The target is a Yersinia protein from the single-strand binding protein family, whose members coat and protect single-stranded DNA. The site brings together a helix, a strand and the loop after it, mixing exposed hydrophobic side chains with lysines and arginines. The binder was a three-helix minibinder of 70 residues. Every structure and outcome here was predicted by computer, and none was tested at the bench.

Target sequence: MFAHNNVTLIGNLGGDRKIKTNEHTGEIVGLTLSLGVSKRIPDPNNEGQWIDGADWFQLFISSKNRSFEFLKKHALKGTMITVAGYLRRETWDSKTRKDENGNPMQDSRLDVAPTDIKILRFAKVQDNETPPVDPAEEETASDGQQHGDAGLPTQSPEEQNQADEHYSQNL

Starting binder: SEKERVERALDRLLAIIVRLAGDDQRIQLEFSDLGMDIYEKLESGELSPAEGMRRVRRAERDVRREVRAR

The two are predicted to dock like this:
């Protein structure tokens, strides 16, 4: 089958991904993303001037998608992503418009159906920059750093049993 | 679980990348590819958690080496 229906988008998320669940079972079925693709638009307050704006796209990613868990974790407000996919025309009967014979007229919209999504730049993590650090790297950089790592498991061969038990309970 | 340990290691690696290299696009893209691949293969069972950890540690060493060379 020959199908030439490809879309490529690059932009930033306008909010954190939203988890979608089946309303009857409570099962997670996917997540949605609100993707903003930058553009220039006329300034409504200053004739002849231009300001930054965006086109907004709603995307659905199934819980069976290979990237679902990674996106669930990292698709936060401000994340830059690229999307490969295709346009899907959704069509349904108009609730109000009818033809000459009383049959519902058709309404439609174009949706972007993602086939592949990649994070190009992660959202900034400014209030929690560093989880408990690799000690080897810290010997060169961080003598006076305050840590909230009192419960951080330190992995040594002689302490493995206790650390494994704590990891299982805390993770 | 051991999968969760790998996921936490990826979180630490991302924090290290942001701290040491900021928003360097090549480094962040390499992390994104690594993280997606590890998550996918841990879910399918194609990658063991031990293998996942080794890949994360190697990536961390590579990032630190590159930043030091700048």
């Amino acid at each position: 089958m020959f199908a030439h229906n490809n879309v490529t988008l690059i932009g930033n998320l306008g909010g954190d991904r939203k988890i979608k669940t089946n309303e009857h079972t409570g099962e997670i079925v996917g997540l949605t993303l609100s993707l903003g693709v930058s553009k220039r638009i006329p300034d409504p307050n200053n004739e002849g001037q231009w300001i930054d704006g965006a086109d907004w796209f709603q995307l659905f990613i199934s819980s069976k998608n290979r990237s679902f868990e990674f996106l669930k974790k990292h698709a936060l407000k401000g994340t830059m992503i690229t999307v490969a996919g295709y346009l899907r025309r959704e069509t349904w009967d108009s609730k109000t418009r009818k033809d000459e014979n009383g049959n519902p007229m058709q309404d439609s919209r174009l949706d972007v159906a993602p086939t592949d999504i990649k994070i190009l730049r992660f959202a900034k993590v400014q209030d929690n920059e560093t989880p408990p650090v690799d000690p080897a790297e810290e010997e060169t950089a961080s003598d006076g750093q305050q840590h909230g790592d009192a419960g951080l498991p330190t992995q040594s061969p002689e302490e493995q049993n206790q650390a494994d038990e704590h990891y299982s309970q805390n993770l | 679980s051991e999968k969760e340990r790998v996921e936490r290691a990826l979180d630490r690696l991302l924090a290290i990348i942001v701290r040491l290299a900021g928003d360097d696009q090549r480094i962040q893209l390499e992390f994104s590819d690594l993280g997606m691949d590890i998550y996918e293969k841990l879910e399918s069972g194609e990658l063991s958690p031990a293998e996942g950890m080794r890949r994360v540690r190697r990536a961390e060493r590579d990032v630190r080496r590159e930043v030091r060379a700048r």

At the start, the binder's second helix made most of the contacts. Its Gln28 and Ser32 hydrogen-bonded to the target backbone at Phe122 and Ile119, and its Met36 and Tyr39 lay against the target's Phe70. The binder's Asp11, Asp33 and Glu40 formed salt bridges with Lys73, Lys118 and Arg66, respectively.

The first candidate carried Q28H and E40D, and compared with the starting design, it was predicted to bind far worse. The binder's Gln28 had rested on Arg121 beside its backbone bond, and Glu40 had paired with Arg66. The variant could not be placed reliably on the target, so it was unclear whether either contact survived.

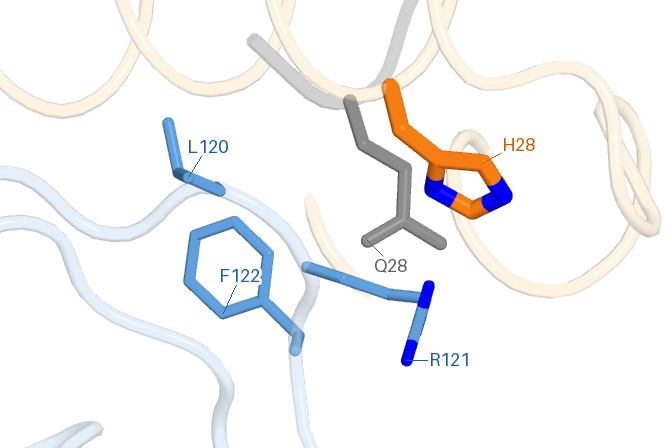
Q28H overlaid on the earlier pose near the target's Leu120, Arg121 and Phe122, with the old side chain gray, the new one orange and target residues blue. The close-ups each come from a single predicted structure, whose polar contacts are dashed; the text counts only contacts that most of the models share.

With Q25V and L29Y, predicted binding weakened. The binder's Gln25 had only grazed Leu120, and Leu29 had brushed the target strand from Lys118 to Leu120. No convincing complex emerged. Tyrosine may have been too bulky beside the strand, but its effect could not be separated from the valine's.

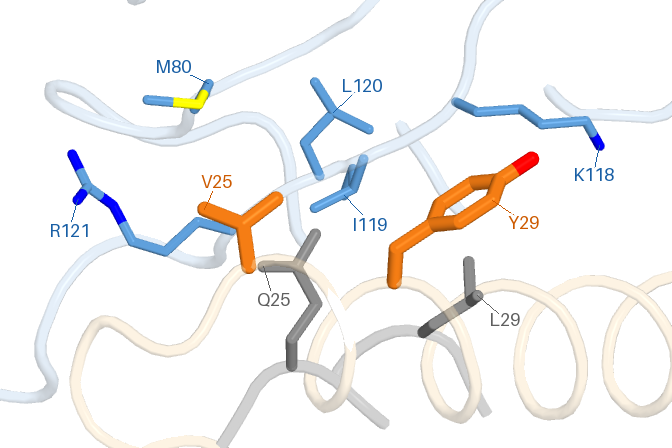
L29Y and Q25V beside the target's Lys118, Ile119, Leu120 and Arg121.

Applying R19P and R68V also lowered expected binding. Neither binder arginine had touched the target consistently, and the new pose was uncertain, so contacts offered no explanation. Proline lacks the backbone hydrogen that helices rely on, and it may have disturbed the first helix.

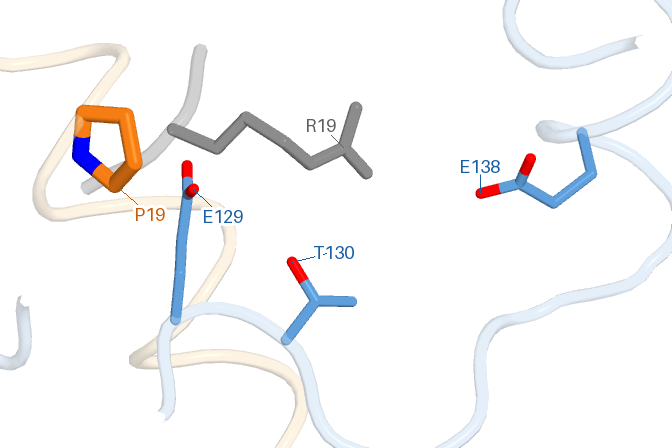
R19P overlaid on the earlier pose, with the target's Glu129, Thr130 and Glu138.

When E4D and S32F were applied, modelled binding fell sharply, leaving no dependable pose. The binder's Glu4 had no lasting contact, but Ser32 had sat against Ile119 and Phe122 while bonding to the strand's backbone. Phenylalanine cannot make that side-chain bond and probably needed more room than the spot offered.

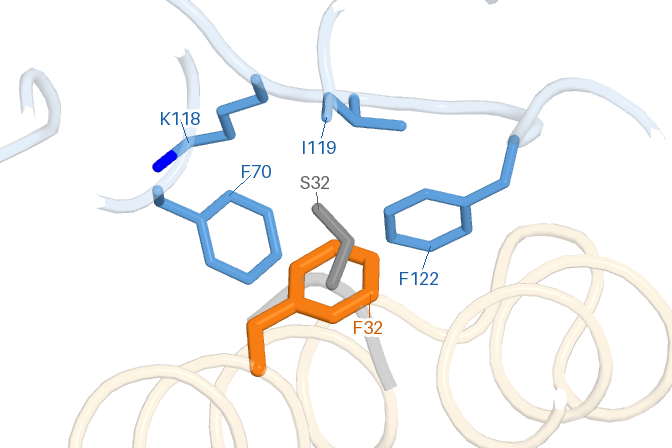
S32F among the target's Phe70, Lys118, Ile119 and Phe122.

The candidate bearing E4R and E43V did far worse in the predictions than the best design so far, still the original. Neither binder glutamate had a stable partner on the target, and the variant found no clear placement. The contacts did not account for the drop.

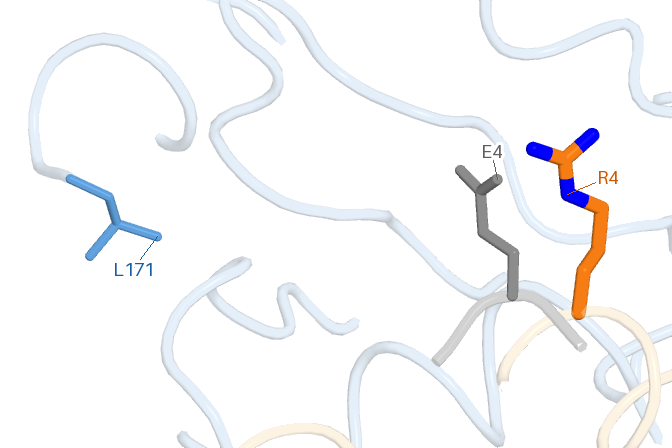
E4R shown with the target's Leu171.

The L29P and E40D variant came next, and its predicted binding was judged far better. Where leucine had only brushed the strand, the binder's Pro29 packed against Lys118 and Leu120, while Asp40 kept the salt bridge to Arg66. The binder shifted, bringing its Gln28 onto Phe122, Asp33 closer against Lys118 and Met36 onto Leu71.

Proline is compact and often tolerated near the start of a helix, so it may have let this one settle closer. E40D had also appeared in the first candidate, which suggested that it was no general advantage by itself. Both mutations were carried forward.

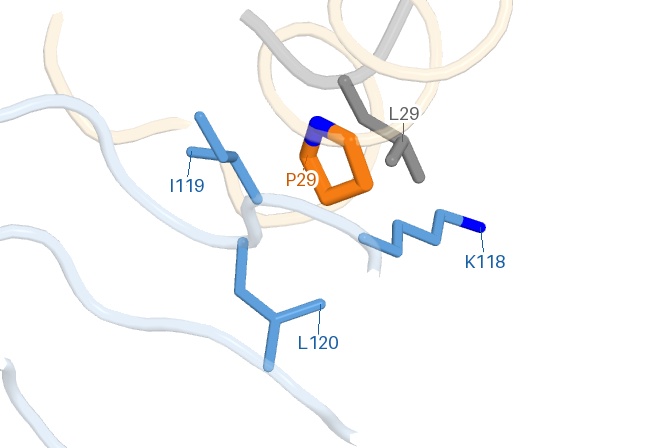
L29P against the target's Lys118, Ile119 and Leu120.

Against this new best design, the combination of Q28M, M36Y, D37Y and D40H was predicted to bind much worse. The binder's Asp37 and Asp40 had both paired with Arg66, Met36 had nestled among Ser67, Phe70, Leu71 and Ile117, and Gln28 had held its backbone bond. No reliable pose remained. Removing both acids and a polar anchor while enlarging residue 36 gave several plausible causes.

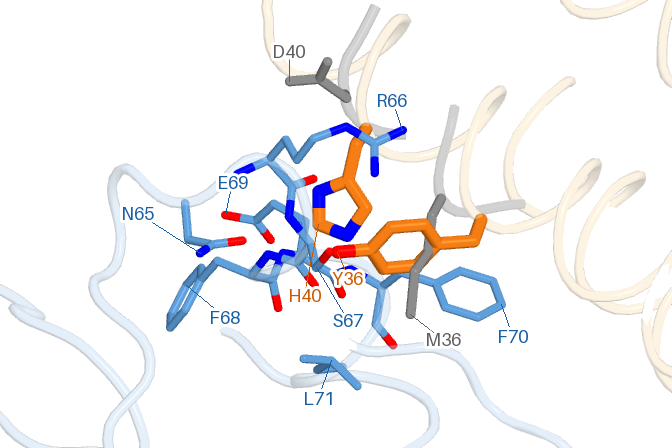
M36Y and D40H overlaid on the earlier pose, along the target's Asn65 to Leu71.

With S32A and D40E, computed binding declined. The binder's Ala32 still touched Ile119 and Phe122 but had no hydroxyl for the backbone bond, and Glu40 lay against Arg66 without a salt bridge. As the pose moved, the first helix gained contacts with the target's His74 and Phe122, while the binder's Asp23, Asp33 and Met36 lost some packing. The gains apparently did not repay those losses.

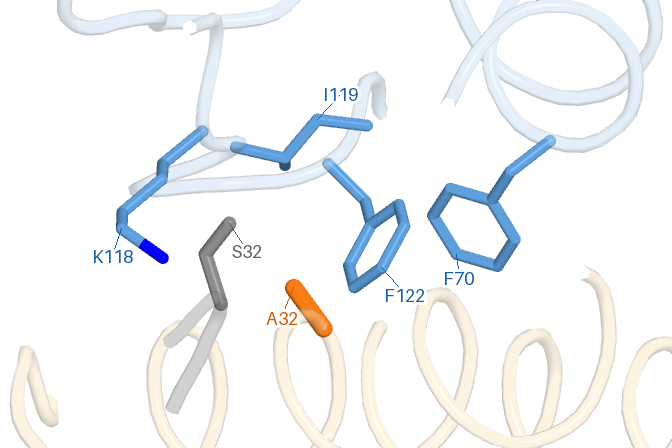
S32A near the target's Phe70, Lys118, Ile119 and Phe122.

Introducing L14V, A15E, F31Y and D40T sent expected binding steeply down. In a shifted pose, the binder's Val14 kept Phe122 and reached His74, and residue 15 still had no partner. Tyr31 lost the contact that phenylalanine had made with Phe122, and Thr40 traded the Arg66 salt bridge for a backbone hydrogen bond. The binder's Ile17 and Val18 moved onto Phe122, but packing by Asp23, Gln28 and Asp33 slipped. Losing both an aromatic contact and a charge pair may have mattered most.

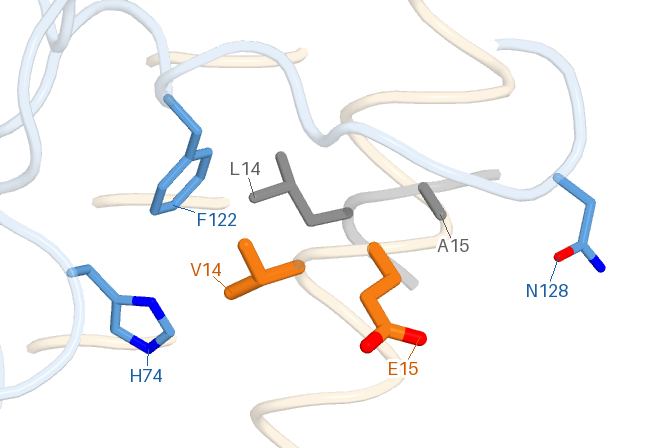
L14V and A15E with the target's His74, Phe122 and Asn128.

When D11S and D23W were made, the predicted interaction weakened greatly and the placement became uncertain. The binder's Asp11 had paired with Lys73, and its loop residue Asp23 had rested against Arg121. Both mutations removed negative charge next to a positive target residue, a likely cost.

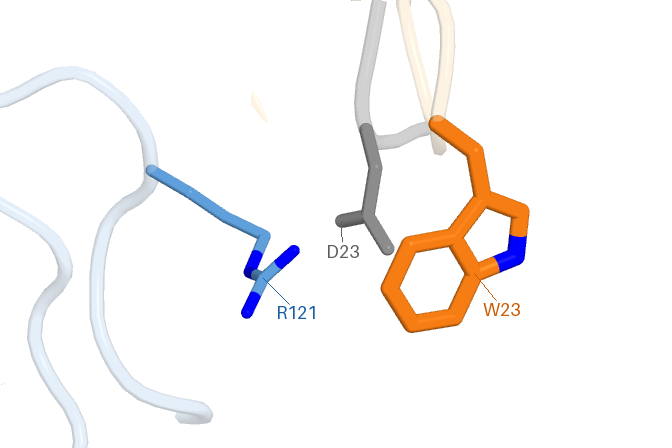
D23W overlaid on the earlier pose beside the target's Arg121.

A candidate with P29L, D33N, M36E and D40E fell well short of the best design so far in predicted binding, with no trustworthy pose. It undid both retained mutations and neutralized the binder's Asp33, the partner of Lys118. It also put a charge where methionine had touched Phe70, Leu71 and Ile117, which is probably costly among hydrophobic neighbors.

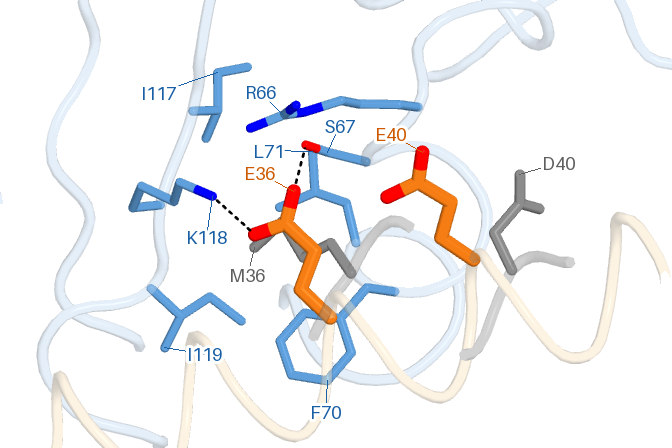
M36E and D40E near the target's Arg66, Ser67, Phe70, Leu71 and Ile117.

The variant with A9L, Q28H, P29Q and D40E was judged a much weaker binder in the modelling. Its His28 and Glu40 reproduced their predecessors' contacts, and residue 9 stayed out of the interface. Gln29 kept Leu120 but lost Lys118, and as the binder moved, its Asp33 also stopped packing on that lysine. A looser hold on Lys118 may have outweighed the separation of two like charges, the binder's Glu43 and the target's Glu69.

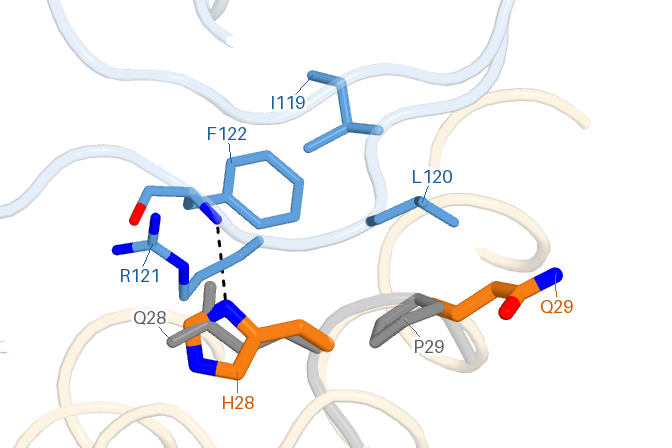
Q28H and P29Q by the target's Ile119 to Phe122, with the old binder overlaid on the new pose.

Relative to the best design so far, Q28H with M36Q was predicted to bind better. The binder's His28 preserved the packing on Arg121 and Phe122 and the backbone bond. Gln36 stayed against Phe70 and gave up Leu71, but formed hydrogen bonds to Ser67 and the backbone of Ile117.

Glutamine is about as long as methionine and, unlike glutamate, is neutral and can donate hydrogen bonds. That made it the likelier source of the gain, though it was never tested alone. Both mutations were kept.

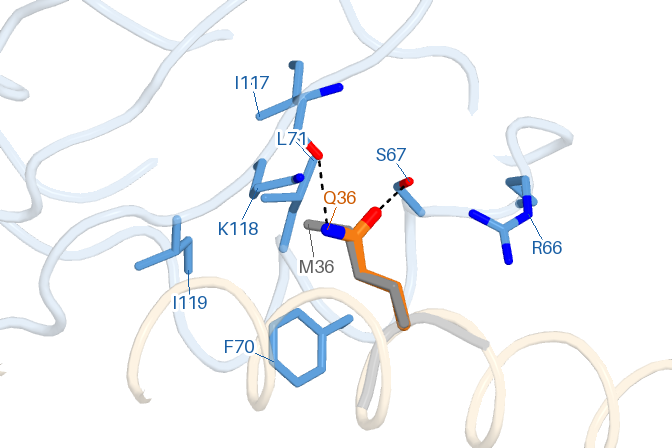
M36Q among the target's Ser67, Phe70, Leu71 and Ile117.

With L14P, D23M, D37L and Y39F, modelled binding dropped heavily and no pose was convincing. The binder's Leu14 had touched Phe122, Asp23 had touched Arg121, Asp37 had paired with Arg66, and Tyr39 had lain on Glu69 and Phe70. A mid-helix proline and the loss of two acids were the natural suspects.

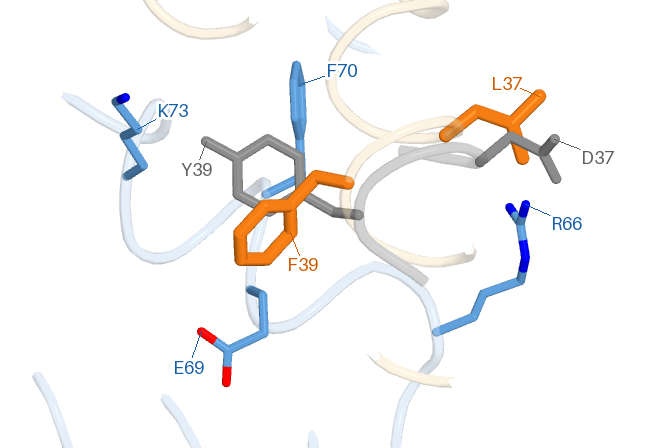
Y39F and D37L overlaid on the earlier pose, with the target's Arg66, Glu69, Phe70 and Lys73.

Adding A15V, V18Q, P29L and A59F raised expected binding. The binder's Val15 reached Val125, which alanine had not, and Gln18 exchanged packing on Lys124 for hydrogen bonds to the backbone of Ala123 and Val125. Leu29 held the same strand contacts as proline, so proline was not essential here, and Phe59 had no regular partner.

The pose shifted, pairing the binder's Arg12 with Glu137 and bringing Gln25 onto Leu120 and Arg57 onto Thr140, while Asp33 lost its packing on Lys118 but kept the salt bridge. A wider grip on the target's loop plausibly explained the gain, and all four mutations were retained.

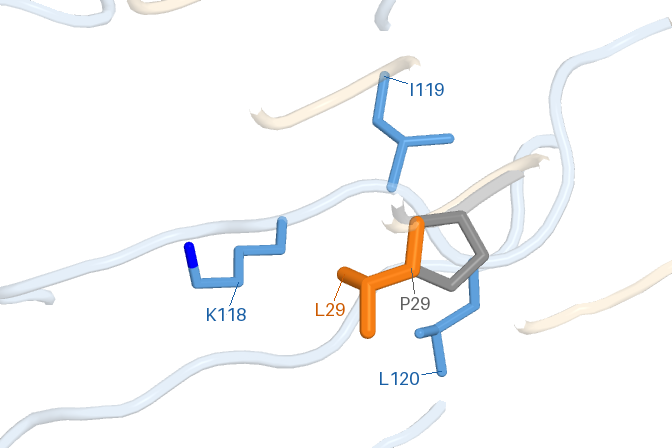
P29L against the target's Lys118, Ile119 and Leu120, with the old binder overlaid on the new pose.

That candidate was the best overall, with a confidently modelled interface and far better predicted binding than the start. It differed from the original by A15V, V18Q, Q28H, M36Q, E40D and A59F.

Final binder: SEKERVERALDRLLVIIQRLAGDDQRIHLEFSDLGQDIYDKLESGELSPAEGMRRVRRFERDVRREVRAR

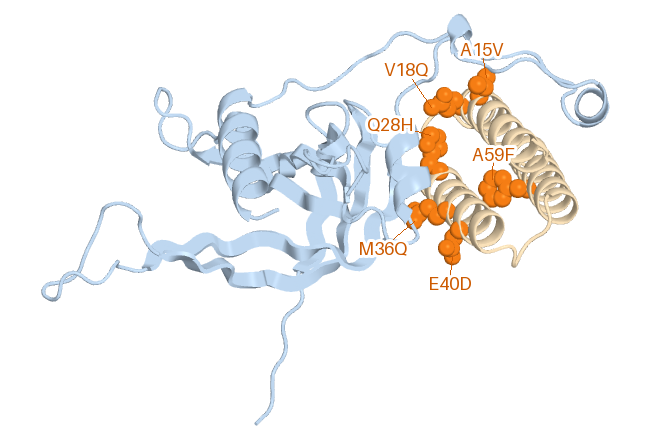
The final complex, with the target pale blue, the binder pale orange and side chains that differ from the start as orange spheres.

For this target, the predictions favor a binder that hydrogen-bonds to exposed backbone and packs around the hydrophobic residues nearby. On the binder, that means a small serine at 32, histidine or glutamine at 28, and glutamines at 18 and 36. Leu14 and Phe31 cover the target's Phe122, Val15 meets Val125, Tyr39 lies on Phe70, and leucine or proline at 29 rests on Lys118 and Leu120.

Around that core, they favor binder acids at 11, 23, 33 and 40, facing Lys73, Arg121, Lys118 and Arg66. Binder arginines at 5, 8, 12 and 64 complement the target's Asp134, Glu137 and Asp143, though these were never varied. The changes to avoid appear to be aromatic bulk at 29, 32 or 36, a charge at 36, proline in the first helix and the removal of acids facing the basic patch. Since mutations always came in groups, each of these preferences remains an inference.